# An antibody Fv against a bacterial nucleotidyl transferase domain

Our target is a bacterial polymerase nucleotidyl transferase domain-containing protein, with this sequence: MTKEYILDFLKNNKQLLKEKYNVTKIGLFGSYARDEANEGSDIDLIIETSKKDFFLKSDLKDFLENTFDSKIDIGYLDSIREFYKRRIEKEILYV

Our starting binder is an antibody Fv: VH: EVTLKESGPALVKPTQTLTLTCTFSGFSAPLSNVVAGWIRQPPGKALEWLANIKLKDKKYYNPSLKNRLTISKDTSKNQVVLTMTNMDPVDTATYYCARIGVLAFSVWGQGTMVTVSS VL: DIQMTQSPSSLSASVGDRVTITCLASEDININLAWYQQKPGKAPKLLIYAAKYLQSGVPSRFSGSGSGTDYTLTISSLQPEDFATYYCQQGYNYPYTFGGGTKVEIK

Predicted structure:
């Protein structure tokens, strides 16, 4: 699985992500964004939402895990410590 | 690099239960994150899907095999296990395990030939 | 169950030829289609997933296309190492099902 496929899926489903999961912005980071992923790498995502909701975030995680057949890690950019935020911001690929 | 290796009996008698194991190597994630399946191929014939085990231990089986199949994970041995009951000569095939990604079988084991005869 | 009808069942072609293999699904599978190459005595190898995406390490002469029920694998310039049997597979709905295979022989 490639970052190209992940980004295309997210881009093509932005309306679904907004309507069903309150997602207003979504980006890929981590090993897939750096072209360092292998068969078993987690897919690391950053989101912004119109409303933070633990259950909707959990449902989003389950949806994407079923779609990609891979472990999904989802975080909010504003919840990341400032030091790590700078590093993550350099590599995020928003759709 | 992730590799998969099938093992189990190469010869079984009719009515016996087949147990096959698929051992994962080089996988950086825990086995709980493994998404895998089993596929078989009779000699000279097309591929046939048998079973998948997905995240959160969700299991799916080919209904044509009439509940003869059980798929599970053995985390202590880094294995995915397939059990097939009531073996018959028509079940003679090469059996493959495979890693699943994007609804496709992305990495395959080498396969193990299983012969069912008297 | 979704039936996958693959054609042709076999073909012979020369090195350098453009080869096209088709796969017809009995119902819409919404690009949930994979293509595999299998050489004699070896396990299948994934070539293409989600109808058109090339698996890592697969030569660019392989391409996939299609939507709905009709899908195509193309080899733009056949090479001697492309002698193999090719299978399509739908992953849209359980049970997952495979085409009958296409055997490609090099003249």
């Amino acid at each position: 699985m490639t970052k190209e496929y992940i980004l295309d899926f997210l881009k093509n489903n932005k309306q679904l992500l907004k309507e069903k999961y309150n997602v207003t912005k979504i980006g890929l980071f981590g090993s897939y964004a750096r072209d360092e992923a292998n068969e078993g790498s987690d897919i690391d995502l950053i989101i912004e939402t119109s409303k933070k909701d633990f259950f909707l975030k959990s449902d989003l995680k389950d949806f994407l895990e079923n779609t990609f057949d891979s472990k999904i890690d989802i975080g909010y950019l504003d919840s990341i410590r400032e030091f790590y935020k700078r590093r993550i911001e350099k590599e995020i690929l928003y759709v | 690099e992730v590799t998969l290796k099938e093992s189990g009996p190469a010869l079984v008698k009719p009515t016996q239960t087949l147990t096959l194991t698929c051992t994962f190597s080089g996988f950086s994630a825990p086995l709980s994150n493994v998404v895998a399946g089993w596929i078989r191929q009779p000699p000279g014939k097309a591929l046939e899907w048998l079973a998948n085990i997905k995240l959160k231990d969700k299991k799916y089986y080919n209904p044509s095999l009439k509940n003869r199949l059980t798929i599970s994970k053995d985390t202590s041995k880094n294995q995915v296990v397939l059990t097939m009951t009531n073996m018959d000569p028509v079940d003679t095939a090469t059996y493959y395990c495979a890693r699943i990604g994007v609804l496709a079988f992305s990495v395959w084991g080498q396969g193990t030939m299983v012969t069912v005869s008297s | 169950d979704i039936q996958m009808t693959q054609s042709p069942s076999s073909l012979s072609a020369s090195v350098g030829d453009r080869v096209t293999i088709t796969c017809l699904a009995s119902e819409d599978i919404n690009i949930n289609l994979a293509w595999y190459q299998q050489k004699p005595g070896k396990a299948p190898k994934l070539l293409i997933y989600a109808a058109k995406y090339l698996q890592s390490g697969v030569p660019s002469r392989f391409s996939g296309s299609g939507s709905g029920t009709d899908y195509t694998l193309t080899i733009s310039s056949l090479q001697p190492e492309d002698f193999a049997t090719y299978y399509c597979q739908q992953g849209y709905n359980y049970p997952y099902t495979f085409g009958g295979g296409t055997k490609v022989e090099i003249k």

The site on the target combines helices and loops. One helical stretch presents E4, Y5, D8 and F9, and another presents D62, E65, N66, T67 and F68. The loops add M1 and T2, N38 to G40, and D69 to K71.

I mark binder residues VH or VL, and numbering runs sequentially along each chain. Every structure and outcome you will meet is computed rather than measured. We compare each candidate with the reference, the best design so far. At first that is the starting Fv, which the prediction cannot place reliably on the target.

## Around the binding loops

Candidate 1 changes V to A at VH position 102, in CDR-H3. Bearing this substitution, the binder is predicted to bind less strongly. Alanine offers less hydrophobic surface, but neither version has a dependable pose, so we cannot point to a lost contact. We keep the valine.

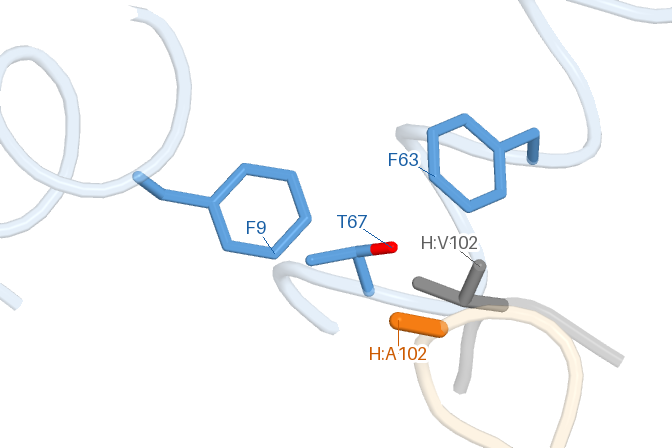
V to A at VH position 102, with the old binder laid onto the new pose, shows the old side chain in gray, the new in orange, and target F9, F63 and T67 in blue. In every panel, a dashed line is a polar contact in that particular model; only those that persist from model to model count as bonds in the text.

Candidate 2 changes V to N at VH position 107, further along CDR-H3. Predicted affinity is compromised. A polar amide replaces a branched hydrocarbon, but with the placement still uncertain, contacts offer no explanation.

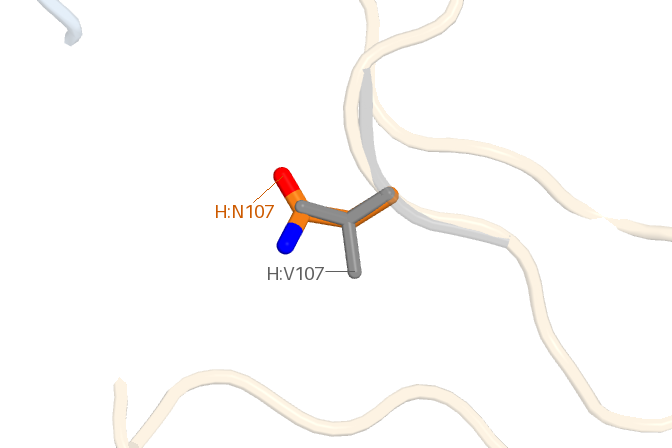
V to N at VH position 107 is overlaid on the new pose, with no target residue near enough to draw.

Candidate 3 pairs N to L at VH position 33, in CDR-H1, with L to I at VH position 103, in CDR-H3. Given these substitutions, we would expect diminished binding. One removes a polar group and the other moves a branch toward the backbone. We cannot separate their effects, and the pose remains unsettled.

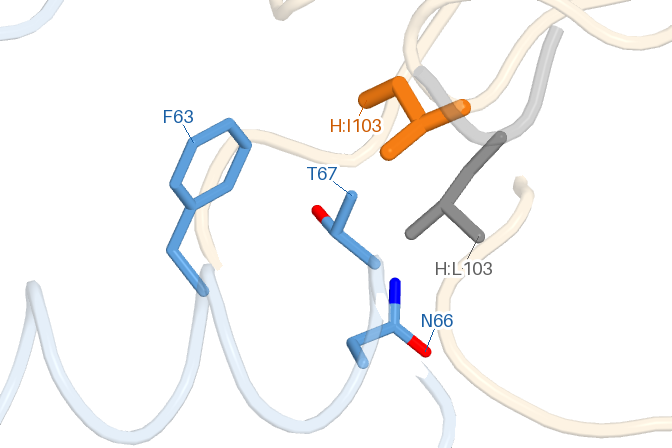
L to I at VH position 103 is overlaid on the new pose, beside target F63, N66 and T67.

Candidate 4 makes two CDR-H1 substitutions, S to K at VH position 28 and V to I at VH position 35. With both, the binder is predicted to hold the target less tightly. Each side chain grows and one gains a charge, but we have no trustworthy contacts to tell us which matters.

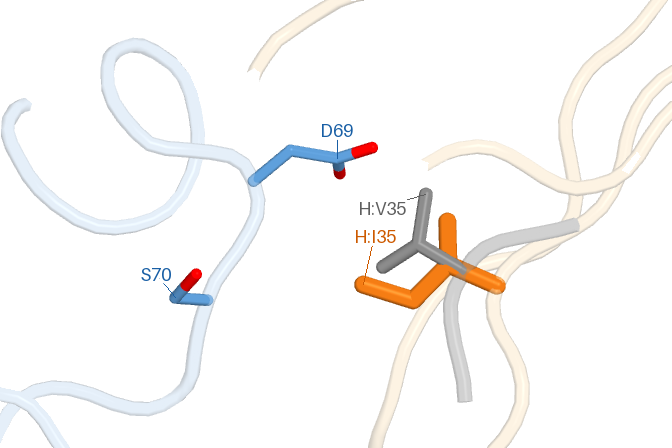
V to I at VH position 35 appears with target D69 and S70.

Candidate 5 changes K to T at VH position 54, in CDR-H2. Computed affinity falls. Losing a positive charge could be costly against such an acidic site, though that is an inference without a firm pose behind it.

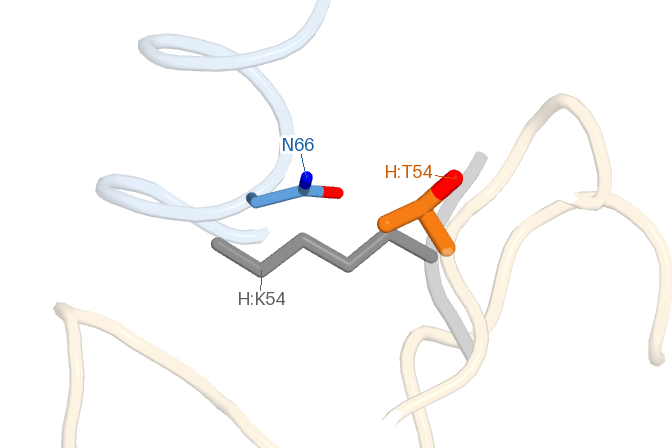
K to T at VH position 54 is overlaid on the new pose, beside target N66.

Candidate 6 changes Y to K at VL position 53, in CDR-L2. The model expects weaker binding. So adding positive charge does not automatically help here. Perhaps the aromatic ring is worth more, but the placement is too doubtful to say.

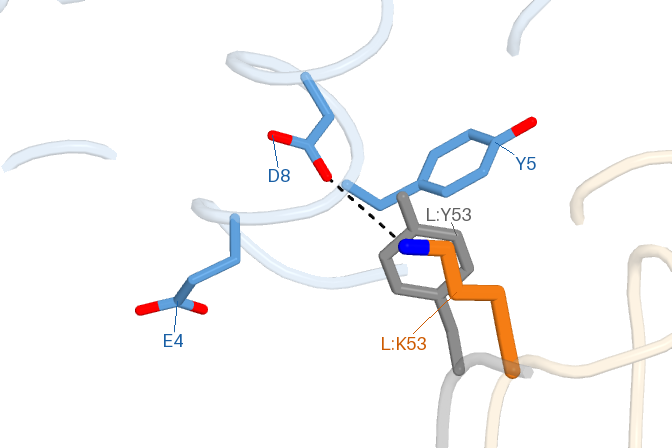
Y to K at VL position 53 appears with target E4, Y5 and D8.

Candidate 7 changes K to M at VH position 56, in CDR-H2. Carrying methionine, the binder is predicted to bind less strongly. The side chain stays long and flexible, so the missing charge is a plausible cause, again without reliable contacts. The starting Fv is still our reference.

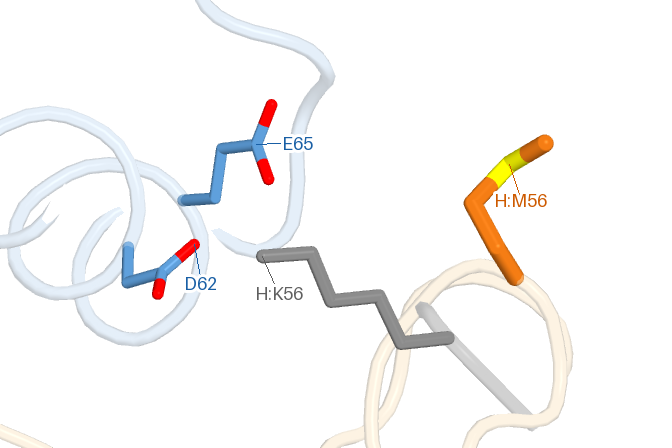
K to M at VH position 56 appears with target D62 and E65.

## CDR-H3 and its VL neighbour

Candidate 8 changes L to R at VH position 103. Predicted affinity is greatly improved, and the complex now has a well-defined pose. VH R103 hydrogen bonds to the backbone of target N66, while its own backbone bonds to target D69.

Target N66 lies near the end of a helix, where backbone carbonyls often lack partners. Arginine can reach out and donate a hydrogen bond, which neither a leucine nor an isoleucine side chain can do, and that probably helps settle the loop. This becomes the reference.

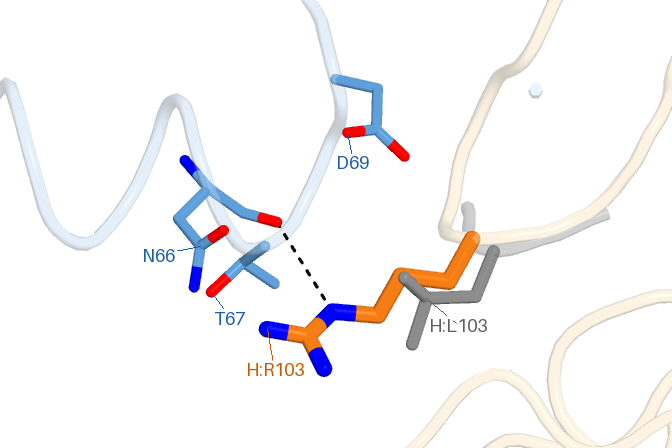
L to R at VH position 103 appears with target N66, T67 and D69.

Candidate 9 changes V to P at VH position 102. We would expect essentially unaltered binding. The valine rests against target M1 and Y5, and its backbone hydrogen bonds to target D69 and to the backbone of target F68. Proline, which has no backbone NH, loses both bonds. It keeps the packing and extends it to target F68, while VH L55 picks up target K71. These gains may offset the losses, and the reference stays.

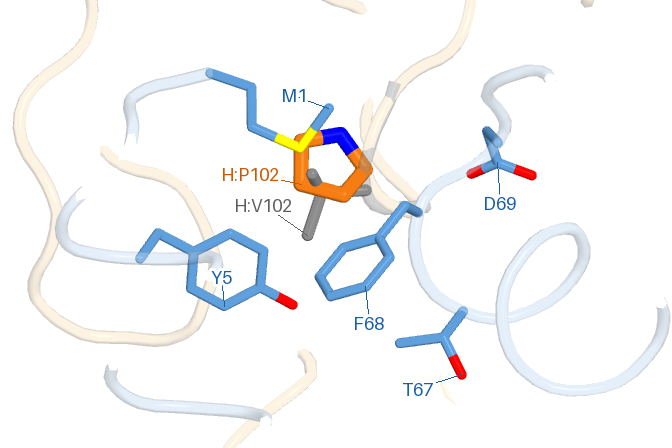
V to P at VH position 102 appears with target M1, Y5, T67, F68 and D69.

Candidate 10 changes G to L at VH position 101. Bearing leucine, the binder is predicted to bind more strongly. Glycine only grazes target F68 and D69, whereas leucine lies against target M1. Elsewhere, VH R99 and VH V107 stop packing against target E39. The new hydrophobic contact seems to outweigh that, and replacing glycine may also stiffen the loop. We carry the leucine forward.

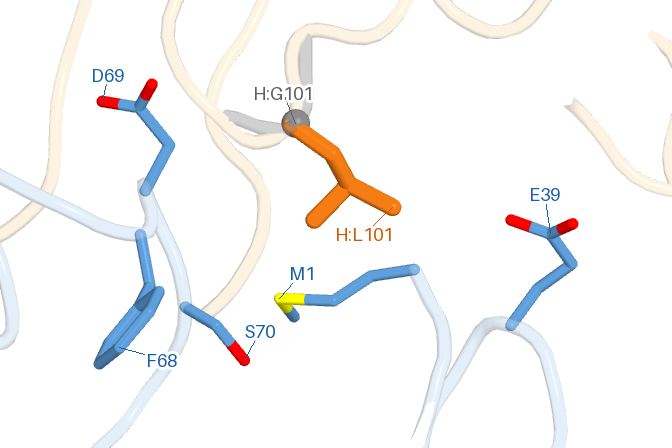
G to L at VH position 101 appears with target M1, E39, F68, D69 and S70.

Candidate 11 changes R to L at VH position 103. Computed affinity is severely compromised. The bond from this residue's backbone to target D69 survives, and VH R99 regains its packing against target E39, but the bond to the backbone of target N66 disappears. That points to the arginine side chain itself as the important feature, so we keep it.

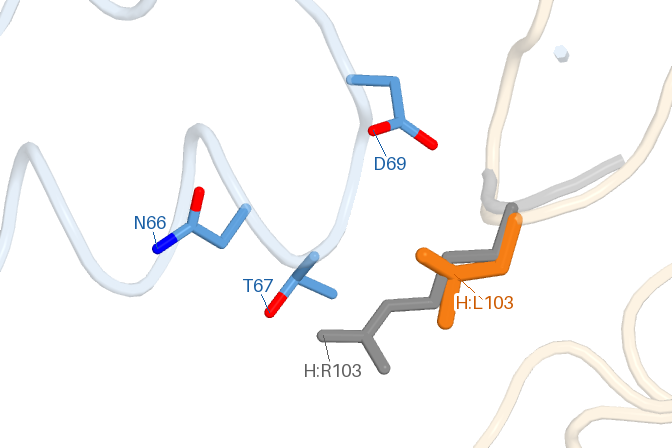
R to L at VH position 103 appears with target N66, T67 and D69.

Candidate 12 combines V to A at VH position 102 with N to F at VL position 32, in CDR-L1. Given this pair, the model expects improved binding. VH A102 still touches target Y5 and keeps the backbone bond with target F68, but gives up target M1 and the bond to target D69. VL N32 has no consistent partner, while VL F32 leans on target T67, whose methyl group could suit an aromatic ring.

It is tempting to credit phenylalanine, since alanine alone does worse in candidate 1. But that is a different background, and phenylalanine is never tested alone. The two enter the reference together.

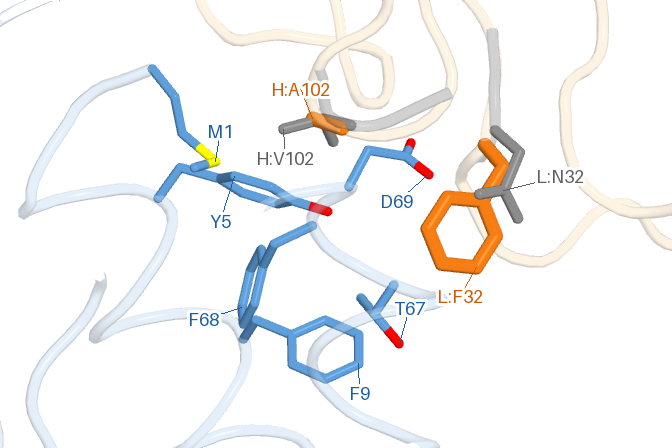
V to A at VH position 102 and N to F at VL position 32 appear with target M1, Y5, F9, T67, F68 and D69.

## CDR-H2 and CDR-H1

Candidate 13 changes L to I at VH position 55. With isoleucine, the binder is predicted to bind about as strongly. Leucine sits against target E65 and S70, and isoleucine against target S70 and K71. It looks like an even exchange of neighbours, and we keep leucine.

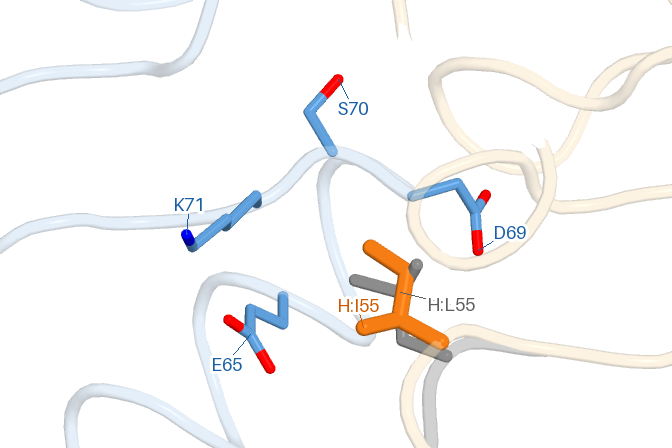
L to I at VH position 55 appears with target E65, D69, S70 and K71.

Candidate 14 changes A to N at VH position 29. Predicted affinity is about the same. Asparagine retains alanine's contact with target G40 and adds a hydrogen bond to its backbone. Meanwhile VL Y49 gains target M1, and VH F27 loses target E39. A new hydrogen bond may only repay the cost of shedding water. The reference stands.

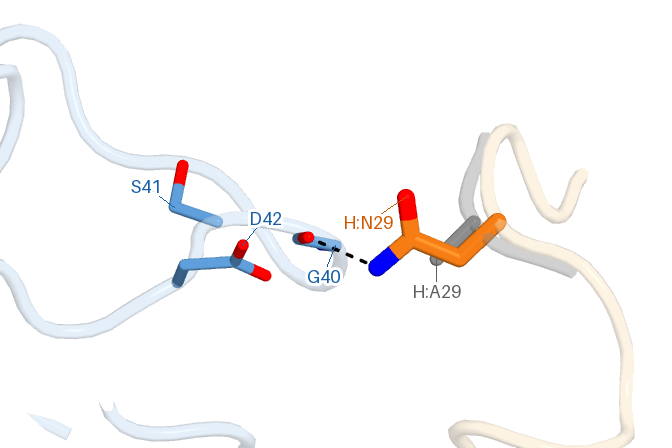
A to N at VH position 29 appears with target G40, S41 and D42.

Candidate 15 changes K to R at VH position 54. We would expect much the same binding. Both residues hydrogen bond to target N66 and form a salt bridge with target D69. Arginine also reaches the backbone of target N66, and the VH A102 backbone gains a bond to target D69. Lysine apparently supplies what matters already, and it stays.

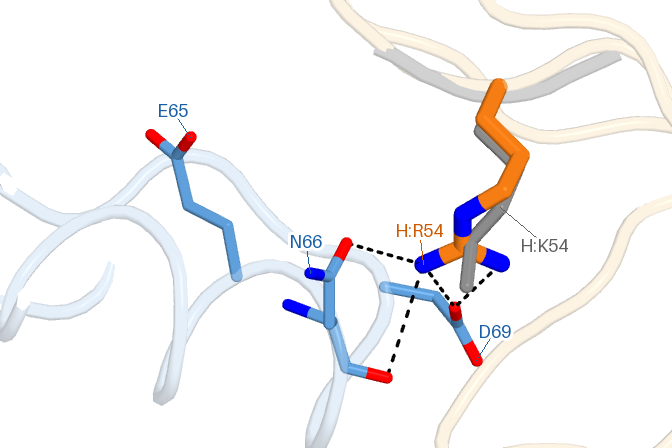
K to R at VH position 54 appears with target E65, N66 and D69.

Candidate 16 combines S to H at VH position 28 with L to H at VH position 55. Bearing both histidines, the binder has roughly unchanged predicted strength. At VH 28, a hydrogen bond to target N38 gives way to packing against it. At VH 55, contact shifts from target E65 and S70 to target D69 and S70. VH F27 also loses target E39. Both substitutions may be tolerated, or their effects may cancel. Neither is carried forward.

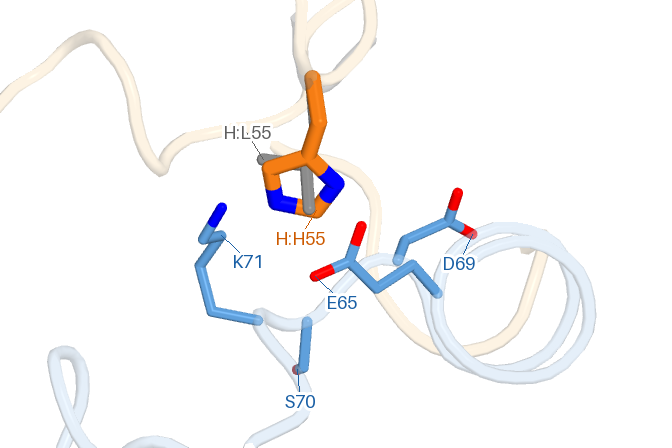
L to H at VH position 55 appears with target E65, D69, S70 and K71.

Candidate 17 changes K to H at VH position 56. Computed affinity is essentially unaltered. Lysine's salt bridges with target D62 and E65 are replaced by a hydrogen bond to target E65. Set beside methionine's poorer result in the starting Fv, this suggests that a polar partner for these acids may suffice without a full charge. We retain lysine.

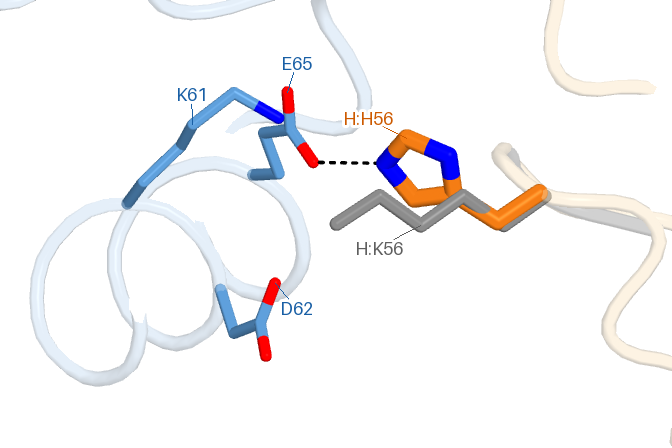
K to H at VH position 56 appears with target K61, D62 and E65.

## The whole interface

The best design overall is candidate 12, with this sequence: VH: EVTLKESGPALVKPTQTLTLTCTFSGFSAPLSNVVAGWIRQPPGKALEWLANIKLKDKKYYNPSLKNRLTISKDTSKNQVVLTMTNMDPVDTATYYCARILARAFSVWGQGTMVTVSS VL: DIQMTQSPSSLSASVGDRVTITCLASEDINIFLAWYQQKPGKAPKLLIYAAKYLQSGVPSRFSGSGSGTDYTLTISSLQPEDFATYYCQQGYNYPYTFGGGTKVEIK

It differs from the start by VH L101, VH A102, VH R103 and VL F32. It is predicted to bind far better, through a confidently modelled interface.

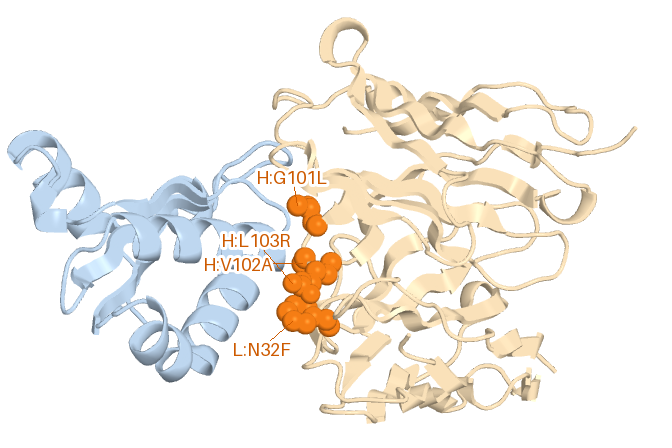
The final complex shows the target in pale blue and the binder in pale orange, with side chains that differ from the start as orange spheres.

So what does this target want? Above all, the predictions favor arginine at VH 103, bonding to the backbone of target N66, with the CDR-H3 backbone engaging target F68 and D69. They prefer leucine to glycine at VH 101, although its contact with target M1 is not evident in the final complex. They also favor alanine at VH 102 together with phenylalanine at VL 32, against target Y5 and T67 respectively.

Around that centre, they favor partners for the target's acids: lysine or arginine at VH 54 for target D69, and lysine or histidine at VH 56 for target E65. In the final model, VH R99 forms a salt bridge with target E39, while CDR-H1 meets target N38 to G40. Tyrosines cover the target's N-terminal region, where VL Y49 and VL Y53 both lie against target Y5 and hydrogen bond to target T2 and D8, respectively.

The clearest thing to avoid is an aliphatic residue in place of VH R103. With less structural certainty, the predictions also disfavor threonine at VH 54, methionine at VH 56, asparagine at VH 107 and lysine at VL 53. VH 29 and VH 55 allow some variation, but extra hydrogen bonds at VH 29 or VH 54 bring no clear predicted gain.